Scientist: The site on this bacterial type II toxin-antitoxin system RelE/ParE family toxin mixes arginines and lysines with a few acidic and hydrophobic side chains, spread over strands, helices and loops. How does a nanobody accommodate the charges while covering the nonpolar patches?

The target sequence is: MGKMKAFRLLYSETTRRQISRLSPEIKSIVRSRIDKIRSEPHTGKQLVRELAGYRSLRASRFRIIYKINEENETVEIHFVGHRKDIYEILTERTGKPQSIA

The starting nanobody is: QVQLVETGGGSVQAGDSLTLSCAASERISSLDWVGWYRQVPGKEREPVAALTISSGRTNYADSVEGRFTISRDNAKNTMYLRMSSLKPEDTAVYYCAADEPFNTSREYAYWGQGTQVTVSS

Here is the predicted structure of the unmutated complex.
């Protein structure tokens, strides 16, 4: 199967809702940081322990939590929100089977 | 709902050039990602070329890099795949595809019907 050095962005439904609730100013900043992740996927800090496999990048006072799927050439955006909410939301979801296309 | 329609396929000889077009029913500038895929019967679709709308960045499969060019014309609301130096291995059905912003599915949100390209040696 042919490979292409192109990473699609794929969003969880949770992230889609989180982004839709952002003010226009913050949404613009988040979009800019997500574009940076698309072009430089390894720019975010690798997370450890229960969140191993995720990366984090700051967007103003918010965090963008994502994974790089090299096999499917996708960047999966799993969370956009306040740092304090990361553990609760992501660990509840990682304990449950989920289809993130 | 975005509809995509491919045109420009056909039969050519190895070494020839061919340009595929993909007309969109909505503004291409409002999409996140547009691209071309191809499929040989009995095999999975494979990516060929992609254009990230926000940055204008293009990416190509290794097998076509240097020979194929993806481009767009926003005024005509059309995406193109210019294929040069065609090889028999490029024989396939070519599909255009697109994602809208904040896509949640691994499948592209929109696909065209496909257009056949046949390259004879």
């Amino acid at each position: 199967m042919g490979k292409m050095k192109a990473f699609r962005l794929l969003y969880s439904e949770t992230t889609r809702r989180q982004i839709s609730r952002l003010s226009p100013e913050i949404k613009s900043i988040v979009r800019s940081r997500i574009d940076k992740i698309r072009s430089e996927p390894h720019t975010g800090k690798q997370l450890v322990r229960e969140l191993a496999g995720y990366r984090s990048l700051r967007a103003s006072r918010f965090r963008i939590i994502y994974k790089i799927n090299e096999e499917n050439e996708t960047v999966e955006i799993h969370f956009v929100g306040h740092r304090k909410d990361i553990y609760e939301i992501l660990t509840e979801r990682t304990g449950k089977p989920q289809s993130i296309a | 709902q975005v509809q995509l329609v491919e045109t420009g396929g056909g039969s050519v000889q190895a070494g020839d050039s061919l340009t595929l077009s993909c007309a969109a029913s909505e503004r291409i500038s409002s999409l996140d990602w547009v691209g071309w895929y191809r499929q040989v019967p009995g095999k999975e679709r494979e990516p060929v070329a992609a254009l990230t709308i926000s940055s204008g960045r293009t990416n190509y499969a290794d097998s076509v890099e240097g020979r194929f060019t993806i481009s767009r014309d926003n005024a005509k609301n059309t995406m193109y795949l210019r294929m040069s130096s065609l090889k028999p291995e490029d024989t396939a059905v070519y599909y255009c595809a697109a994602d809208e912003p904040f896509n949640t599915s691994r499948e592209y949100a929109y696909w065209g019907q496909g257009t056949q390209v046949t390259v004879s040696s």

Colleague: The structures and binding outcomes here are all computational estimates, and none has been measured. Numbering runs sequentially along each chain, without an antibody scheme. At the start, binder Asp32 and Asp99 form salt bridges with target Arg38 and Arg8, respectively, while binder Pro47 and Ala50 rest against target Met4. The CDR3 loop makes backbone hydrogen bonds with target Arg8 and Tyr11.

Scientist: What does Y108M do?

Colleague: It is expected to enhance affinity. In CDR3, Tyr108 lies against target Arg8, and methionine keeps that contact. Its flexible chain may fit the arginine better, but the contacts do not explain the gain, since binder Trp33 and Thr104 lose packing with target Ala6 and Tyr11. This mutant becomes the baseline, the design on which further replacements are made.

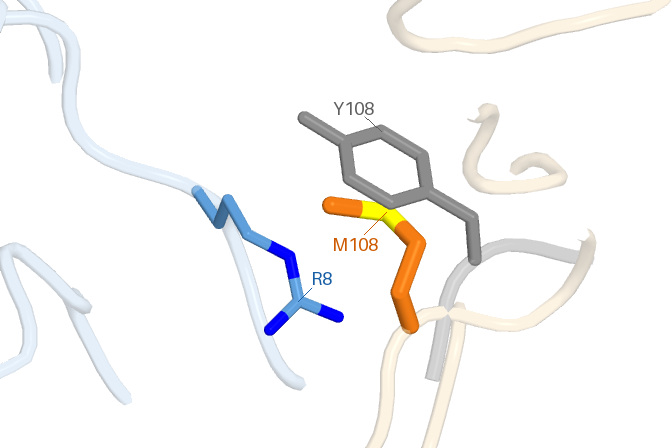
Y108M beside target Arg8, with the old side chain gray, the new one orange and the target blue. Throughout, dashed lines are the polar contacts of just the one model drawn; a bond that most other predictions lack is treated as absent in the text.

Scientist: How does N103M+T104Y fare?

Colleague: The pair is predicted to be very harmful, so the baseline stays. In CDR3, Asn103 makes a backbone-to-backbone hydrogen bond with target Tyr11, while Thr104 grazes target Tyr11, Ser12, Glu13 and Arg16. The mutant cannot be placed reliably. Extra bulk may disturb the backbone pairing, though either replacement could be responsible.

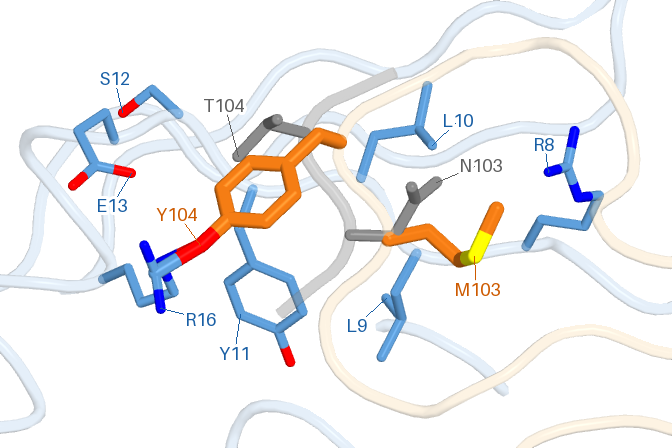
N103M+T104Y with target Arg8 through Glu13 and Arg16.

Scientist: And D32F?

Colleague: It is expected to reduce affinity sharply and is dropped. Phenylalanine cannot form the salt bridge that CDR1's Asp32 makes with target Arg38, and no dependable binding arrangement emerges. That suggests the charge pair helps position the nanobody.

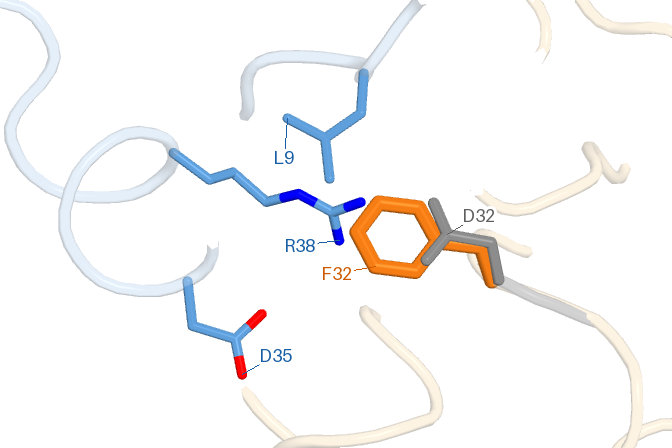
D32F laid onto the earlier pose, near target Leu9, Asp35 and Arg38.

Scientist: What about F102S?

Colleague: This replacement is predicted to be strongly harmful and is not kept. Phe102 in CDR3 nestles against target Tyr11, Arg16 and Ile19, with a backbone hydrogen bond to Arg16. With serine, the binder's placement becomes uncertain, probably because such a small polar group cannot cover that patch.

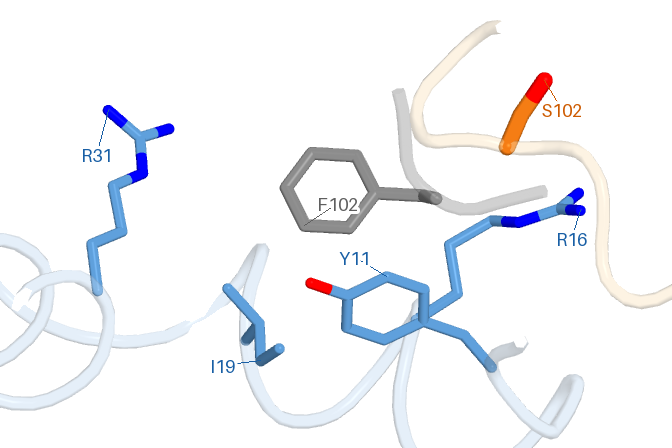
F102S overlaid on the earlier pose, with target Tyr11, Arg16, Ile19 and Arg31.

Scientist: And F102Y?

Colleague: Tyrosine is predicted to be helpful, and it joins Met108 in the baseline. Its ring still covers target Tyr11, Arg16 and Ile19. The backbone bond to Arg16 goes, while binder Thor104 regains its packing against target Tyr11. The hydroxyl may suit the polar surroundings, although it shows no new hydrogen bond.

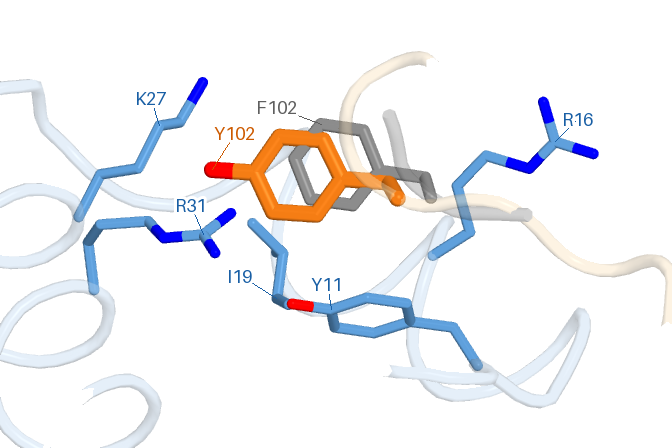
F102Y among target Tyr11, Arg16, Ile19, Lys27 and Arg31.

Scientist: What happens with E107S?

Colleague: It is expected to reduce affinity, so Glu107 stays. This CDR3 glutamate only brushes target Arg8, whereas the serine makes a backbone hydrogen bond to it. Losing a negative charge near a basic surface may cost more than that bond returns.

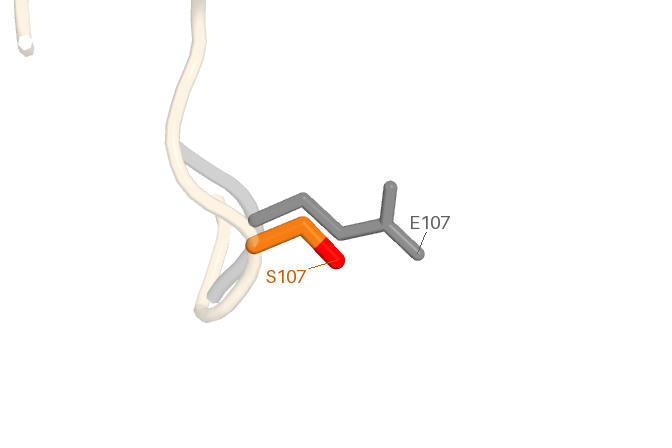
E107S, with no target residue close enough to be drawn.

Scientist: How about R106L?

Colleague: Leucine is predicted to be very harmful and is discarded. Arg106 in CDR3 forms a salt bridge with target Glu76, touches target Leu10 and Ala101, and hydrogen-bonds to the backbone of target Ile100. Its own backbone bonds to target Arg8. The mutant has no trustworthy placement, perhaps because leucine lacks both the reach and the charge.

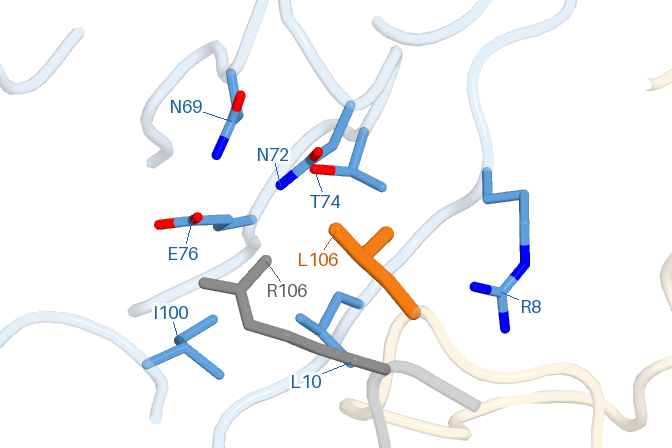
R106L laid onto the earlier pose, with target residues including Arg8, Leu10, Glu76 and Ile100.

Scientist: What does R106K+E107S give?

Colleague: Together they are expected to reduce affinity, leaving the baseline unchanged. Lys106 retains the backbone bond to target Arg8 and the contact with target Ala101, but loses the links to Glu76, Leu10 and Ile100. Ser107 again bonds to Arg8 through its backbone. Since E107S is unfavorable alone, lysine's share is unclear.

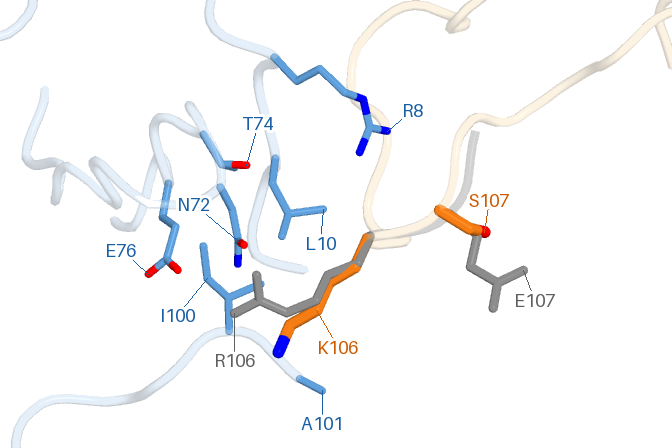
R106K+E107S near target Arg8, Leu10, Glu76, Ile100 and Ala101.

Scientist: And N59Y+S105W?

Colleague: This mutant is predicted to be strongly harmful and is set aside. In CDR2, Asn59 bonds to the backbone of target Lys5 and touches Ala6, whereas tyrosine meets target Met4 and Ser39. In CDR3, Ser105 skims target Arg8 and Leu10, whereas tryptophan spreads over Leu10, Tyr11, Ser12, Glu76 and His78. The nanobody shifts, pulling its Trp33 and Ala50 off target Met4 and its Thor104 off target Arg16. The large rings seem to win contacts at the expense of the existing fit, though their effects cannot be separated.

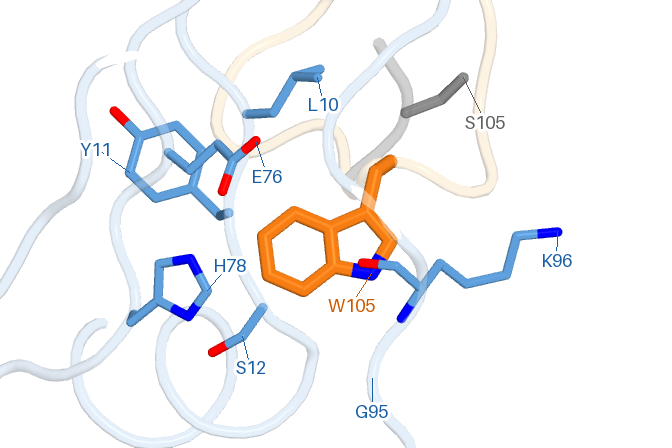
S105W with the old binder laid onto the new pose, near target Leu10, Tyr11, Ser12, Glu76 and His78.

Scientist: What comes of S54L+R106E?

Colleague: The combination is expected to reduce affinity greatly, and neither replacement is retained. Ser54 in CDR2 hydrogen-bonds to target Asp35, while leucine instead leans on target Arg31, as binder Tyr102 now does too. Glu106 keeps target Arg8 and Leu10 but loses Glu76, Ile100 and Ala101. Both the missing Asp35 bond and repulsion from Glu76 are plausible costs.

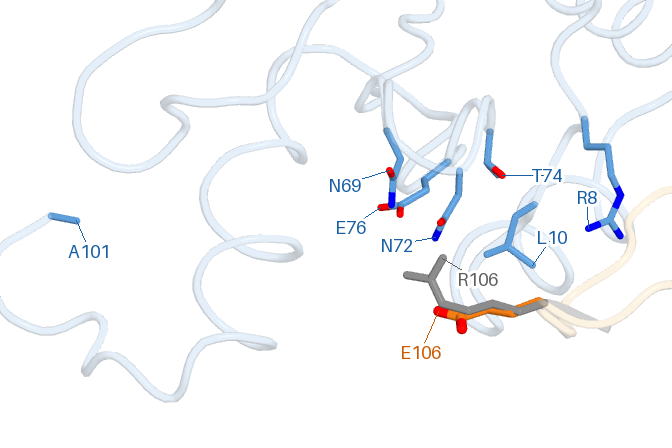
R106E with target residues including Arg8, Leu10, Glu76 and Ala101.

Scientist: What about W33I?

Colleague: It is predicted to be very harmful, so the baseline stands. Trp33 in CDR1 rests on target Met4 in this baseline, and the mutant has no reliable arrangement. That leaves no new contacts from which to establish a cause.

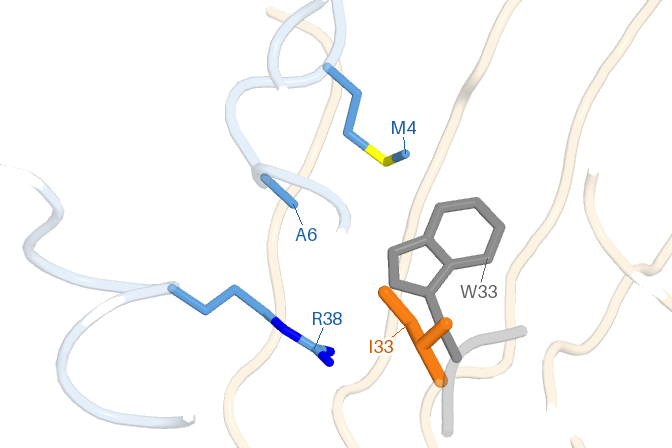
W33I beside target Met4, Ala6 and Arg38.

Scientist: How does N103G fare?

Colleague: Glycine is expected to reduce affinity substantially and is rejected. The backbone pairing with target Tyr11 survives, but neighboring binder Thr104 loses its packing against target Arg16. Glycine may loosen the loop, so a side chain can matter even where the contact uses the backbone.

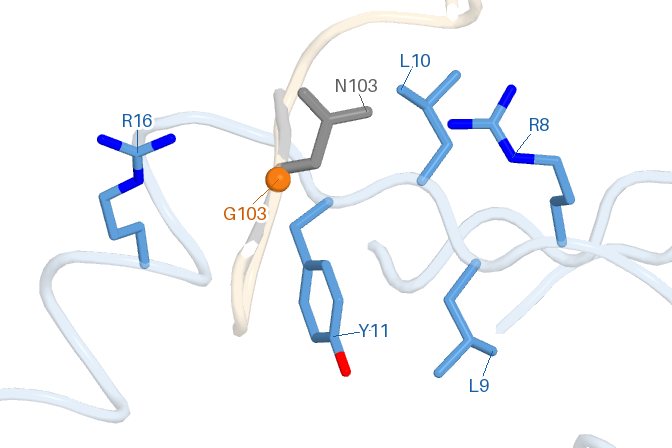
N103G alongside target Arg8 through Tyr11 and Arg16.

Scientist: And T104W?

Colleague: This one is predicted to be strongly harmful, and Thr104 remains. Threonine fits against target Tyr11 and Arg16 and hydrogen-bonds to the latter. With tryptophan the complex is poorly defined, possibly because the ring is too large to sit beside the paired backbones.

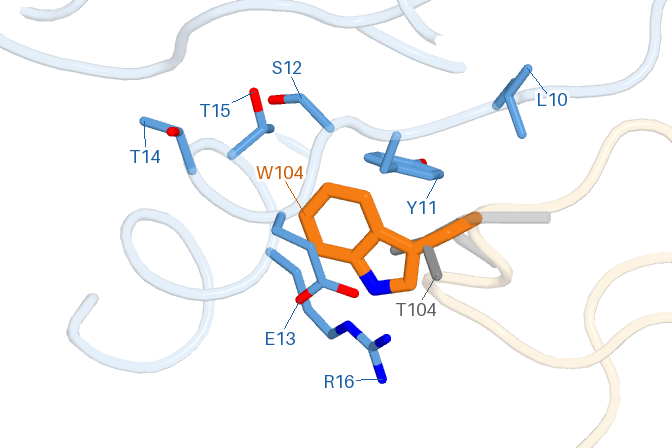
T104W overlaid on the earlier pose, with target Leu10 through Arg16.

Scientist: What does W33I+R106K do?

Colleague: The pair is expected to enhance affinity, and both enter the baseline. Ile33 gives up tryptophan's contact with target Met4 and only grazes Ala6 and Phe7. Lys106 keeps the backbone bond to target Arg8 and lies against target Ile100 and Ala101, without the Glu76 salt bridge. These contacts do not explain the gain. Given how poorly W33I fares alone, its effect apparently depends on the residue at 106.

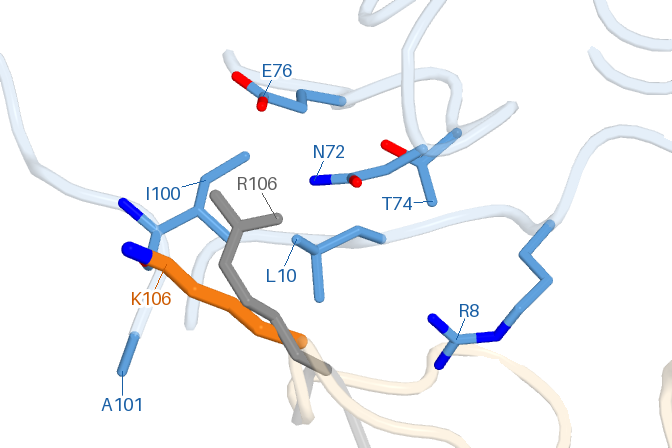
R106K near target Arg8, Leu10, Glu76, Ile100 and Ala101.

Scientist: What does E107S do on this baseline?

Colleague: It is predicted to be very harmful and is not adopted. Glu107 now makes a backbone hydrogen bond to target Arg8, and the serine mutant cannot be positioned with confidence. Serine has the same backbone groups, which again points toward a role for the negative charge.

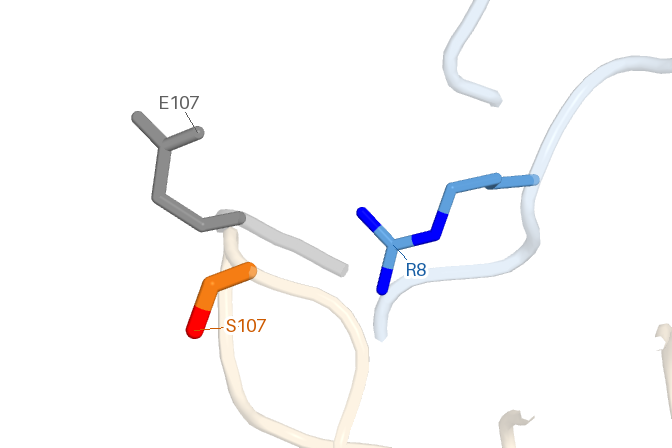
E107S beside target Arg8.

Scientist: How about I33E+M108S?

Colleague: A large reduction in affinity is expected, so the baseline holds. Ile33 lightly touches target Ala6 and Phe7, and Met108 lies along target Arg8. The mutant yields no credible complex. Both replacements remove nonpolar surface, which may matter, but neither can be singled out.

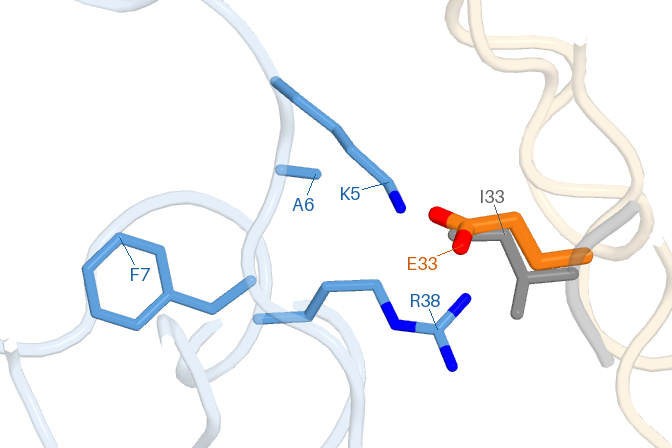
I33E with target Lys5, Ala6, Phe7 and Arg38.

Scientist: And S54R+S105Q?

Colleague: This mutant is predicted to be helpful and becomes the baseline. Arg54 turns serine's hydrogen bond with target Asp35 into a salt bridge and rests against both Asp35 and target Arg31, despite the latter's like charge. Gln105 keeps serine's backbone bond to target Arg8. Elsewhere, binder Pro47 reaches target Lys3, binder Asn59 bonds to the backbone of target Lys5, and binder Asp62 forms a salt bridge with that lysine. The new charge pairs may outweigh the repulsion, but the credit belongs to the replacements jointly.

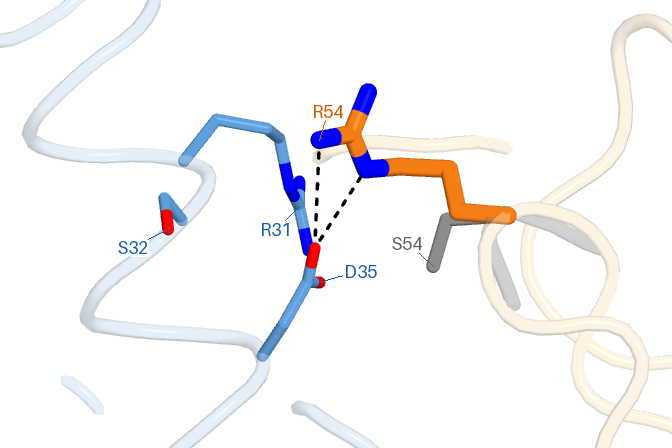
S54R near target Arg31, Ser32 and Asp35.

Scientist: What happens with Y102H?

Colleague: Histidine is expected to reduce affinity sharply and is dropped. Tyr102 covers target Tyr11, Arg16 and Ile19, while the mutant's position is unresolved. A smaller, more polar ring probably suits this patch less well than phenylalanine or tyrosine.

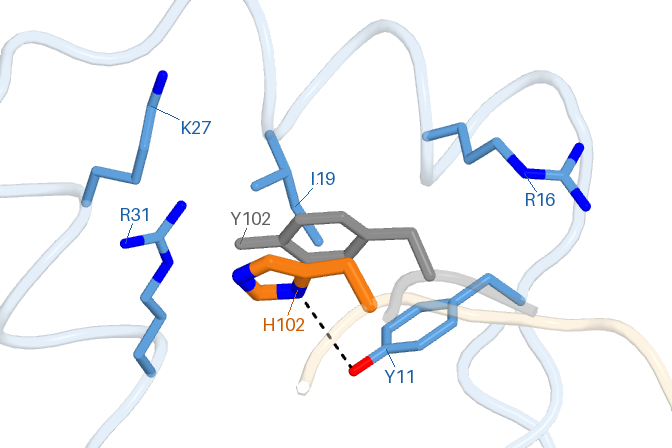
Y102H among target Tyr11, Arg16, Ile19, Lys27 and Arg31.

Scientist: What about Y102N+N103R?

Colleague: Together they are predicted to be strongly harmful, and the baseline is kept. The ring at 102 goes, as does Asn103, which bonds to the backbones of target Leu9 and Tyr11. No reliable placement results. Lost packing or a disturbed loop could account for it, consistent with the single replacements at these positions.

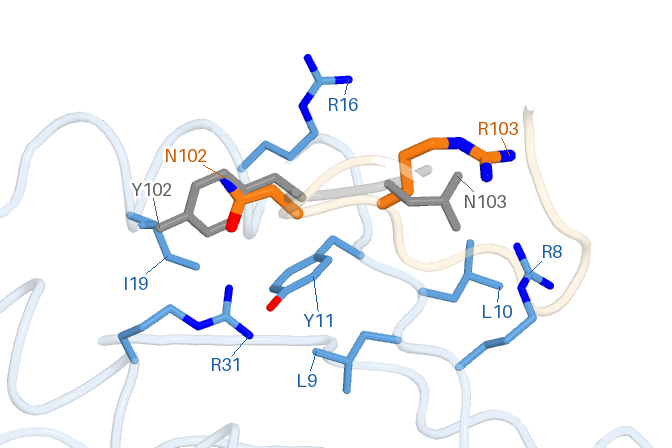
Y102N+N103R laid onto the earlier pose, with target Arg8 through Tyr11, Arg16, Ile19 and Arg31.

Scientist: Which design comes out best overall?

Colleague: The one carrying W33I+S54R+F102Y+S105Q+R106K+Y108M. Together these are expected to enhance affinity greatly over the start, although the modelled interface is only moderately confident.

Its sequence is: QVQLVETGGGSVQAGDSLTLSCAASERISSLDIVGWYRQVPGKEREPVAALTIRSGRTNYADSVEGRFTISRDNAKNTMYLRMSSLKPEDTAVYYCAADEPYNTQKEMAYWGQGTQVTVSS

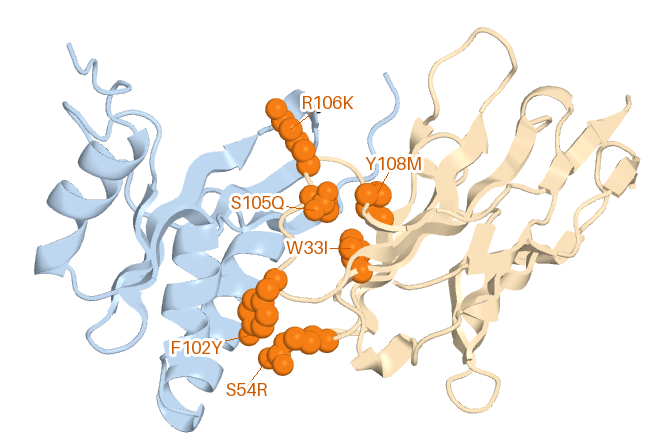
The whole final complex, with the target pale blue, the binder pale orange and side chains that differ from the start as orange spheres.

Scientist: So what does this target want from a binder?

Colleague: The predictions favor a CDR3 that follows the target strand from Arg8 to Tyr11, with backbone bonds from binder position 103 to Tyr11 and from 105 through 107 to Arg8. They favor a six-membered aromatic ring at 102, preferably tyrosine, followed by asparagine at 103 and compact threonine at 104. Around target Arg8, they prefer acidic Asp99 and Glu107 and flexible Met108, with a long, positive side chain at 106.

Beyond CDR3, the favored design pairs binder Asp32, Arg54 and Asp62 with target Arg38, Asp35 and Lys5, respectively, and surrounds target Met4 with binder Tyr37, Pro47 and Ala50. Ile33 is supported only alongside Lys106, and Arg54 only alongside Gln105. The predictions argue against removing the charges at 32, 106 or 107, shrinking the ring at 102, putting glycine at 103, or crowding the strand with a large aromatic at 104 and possibly 105.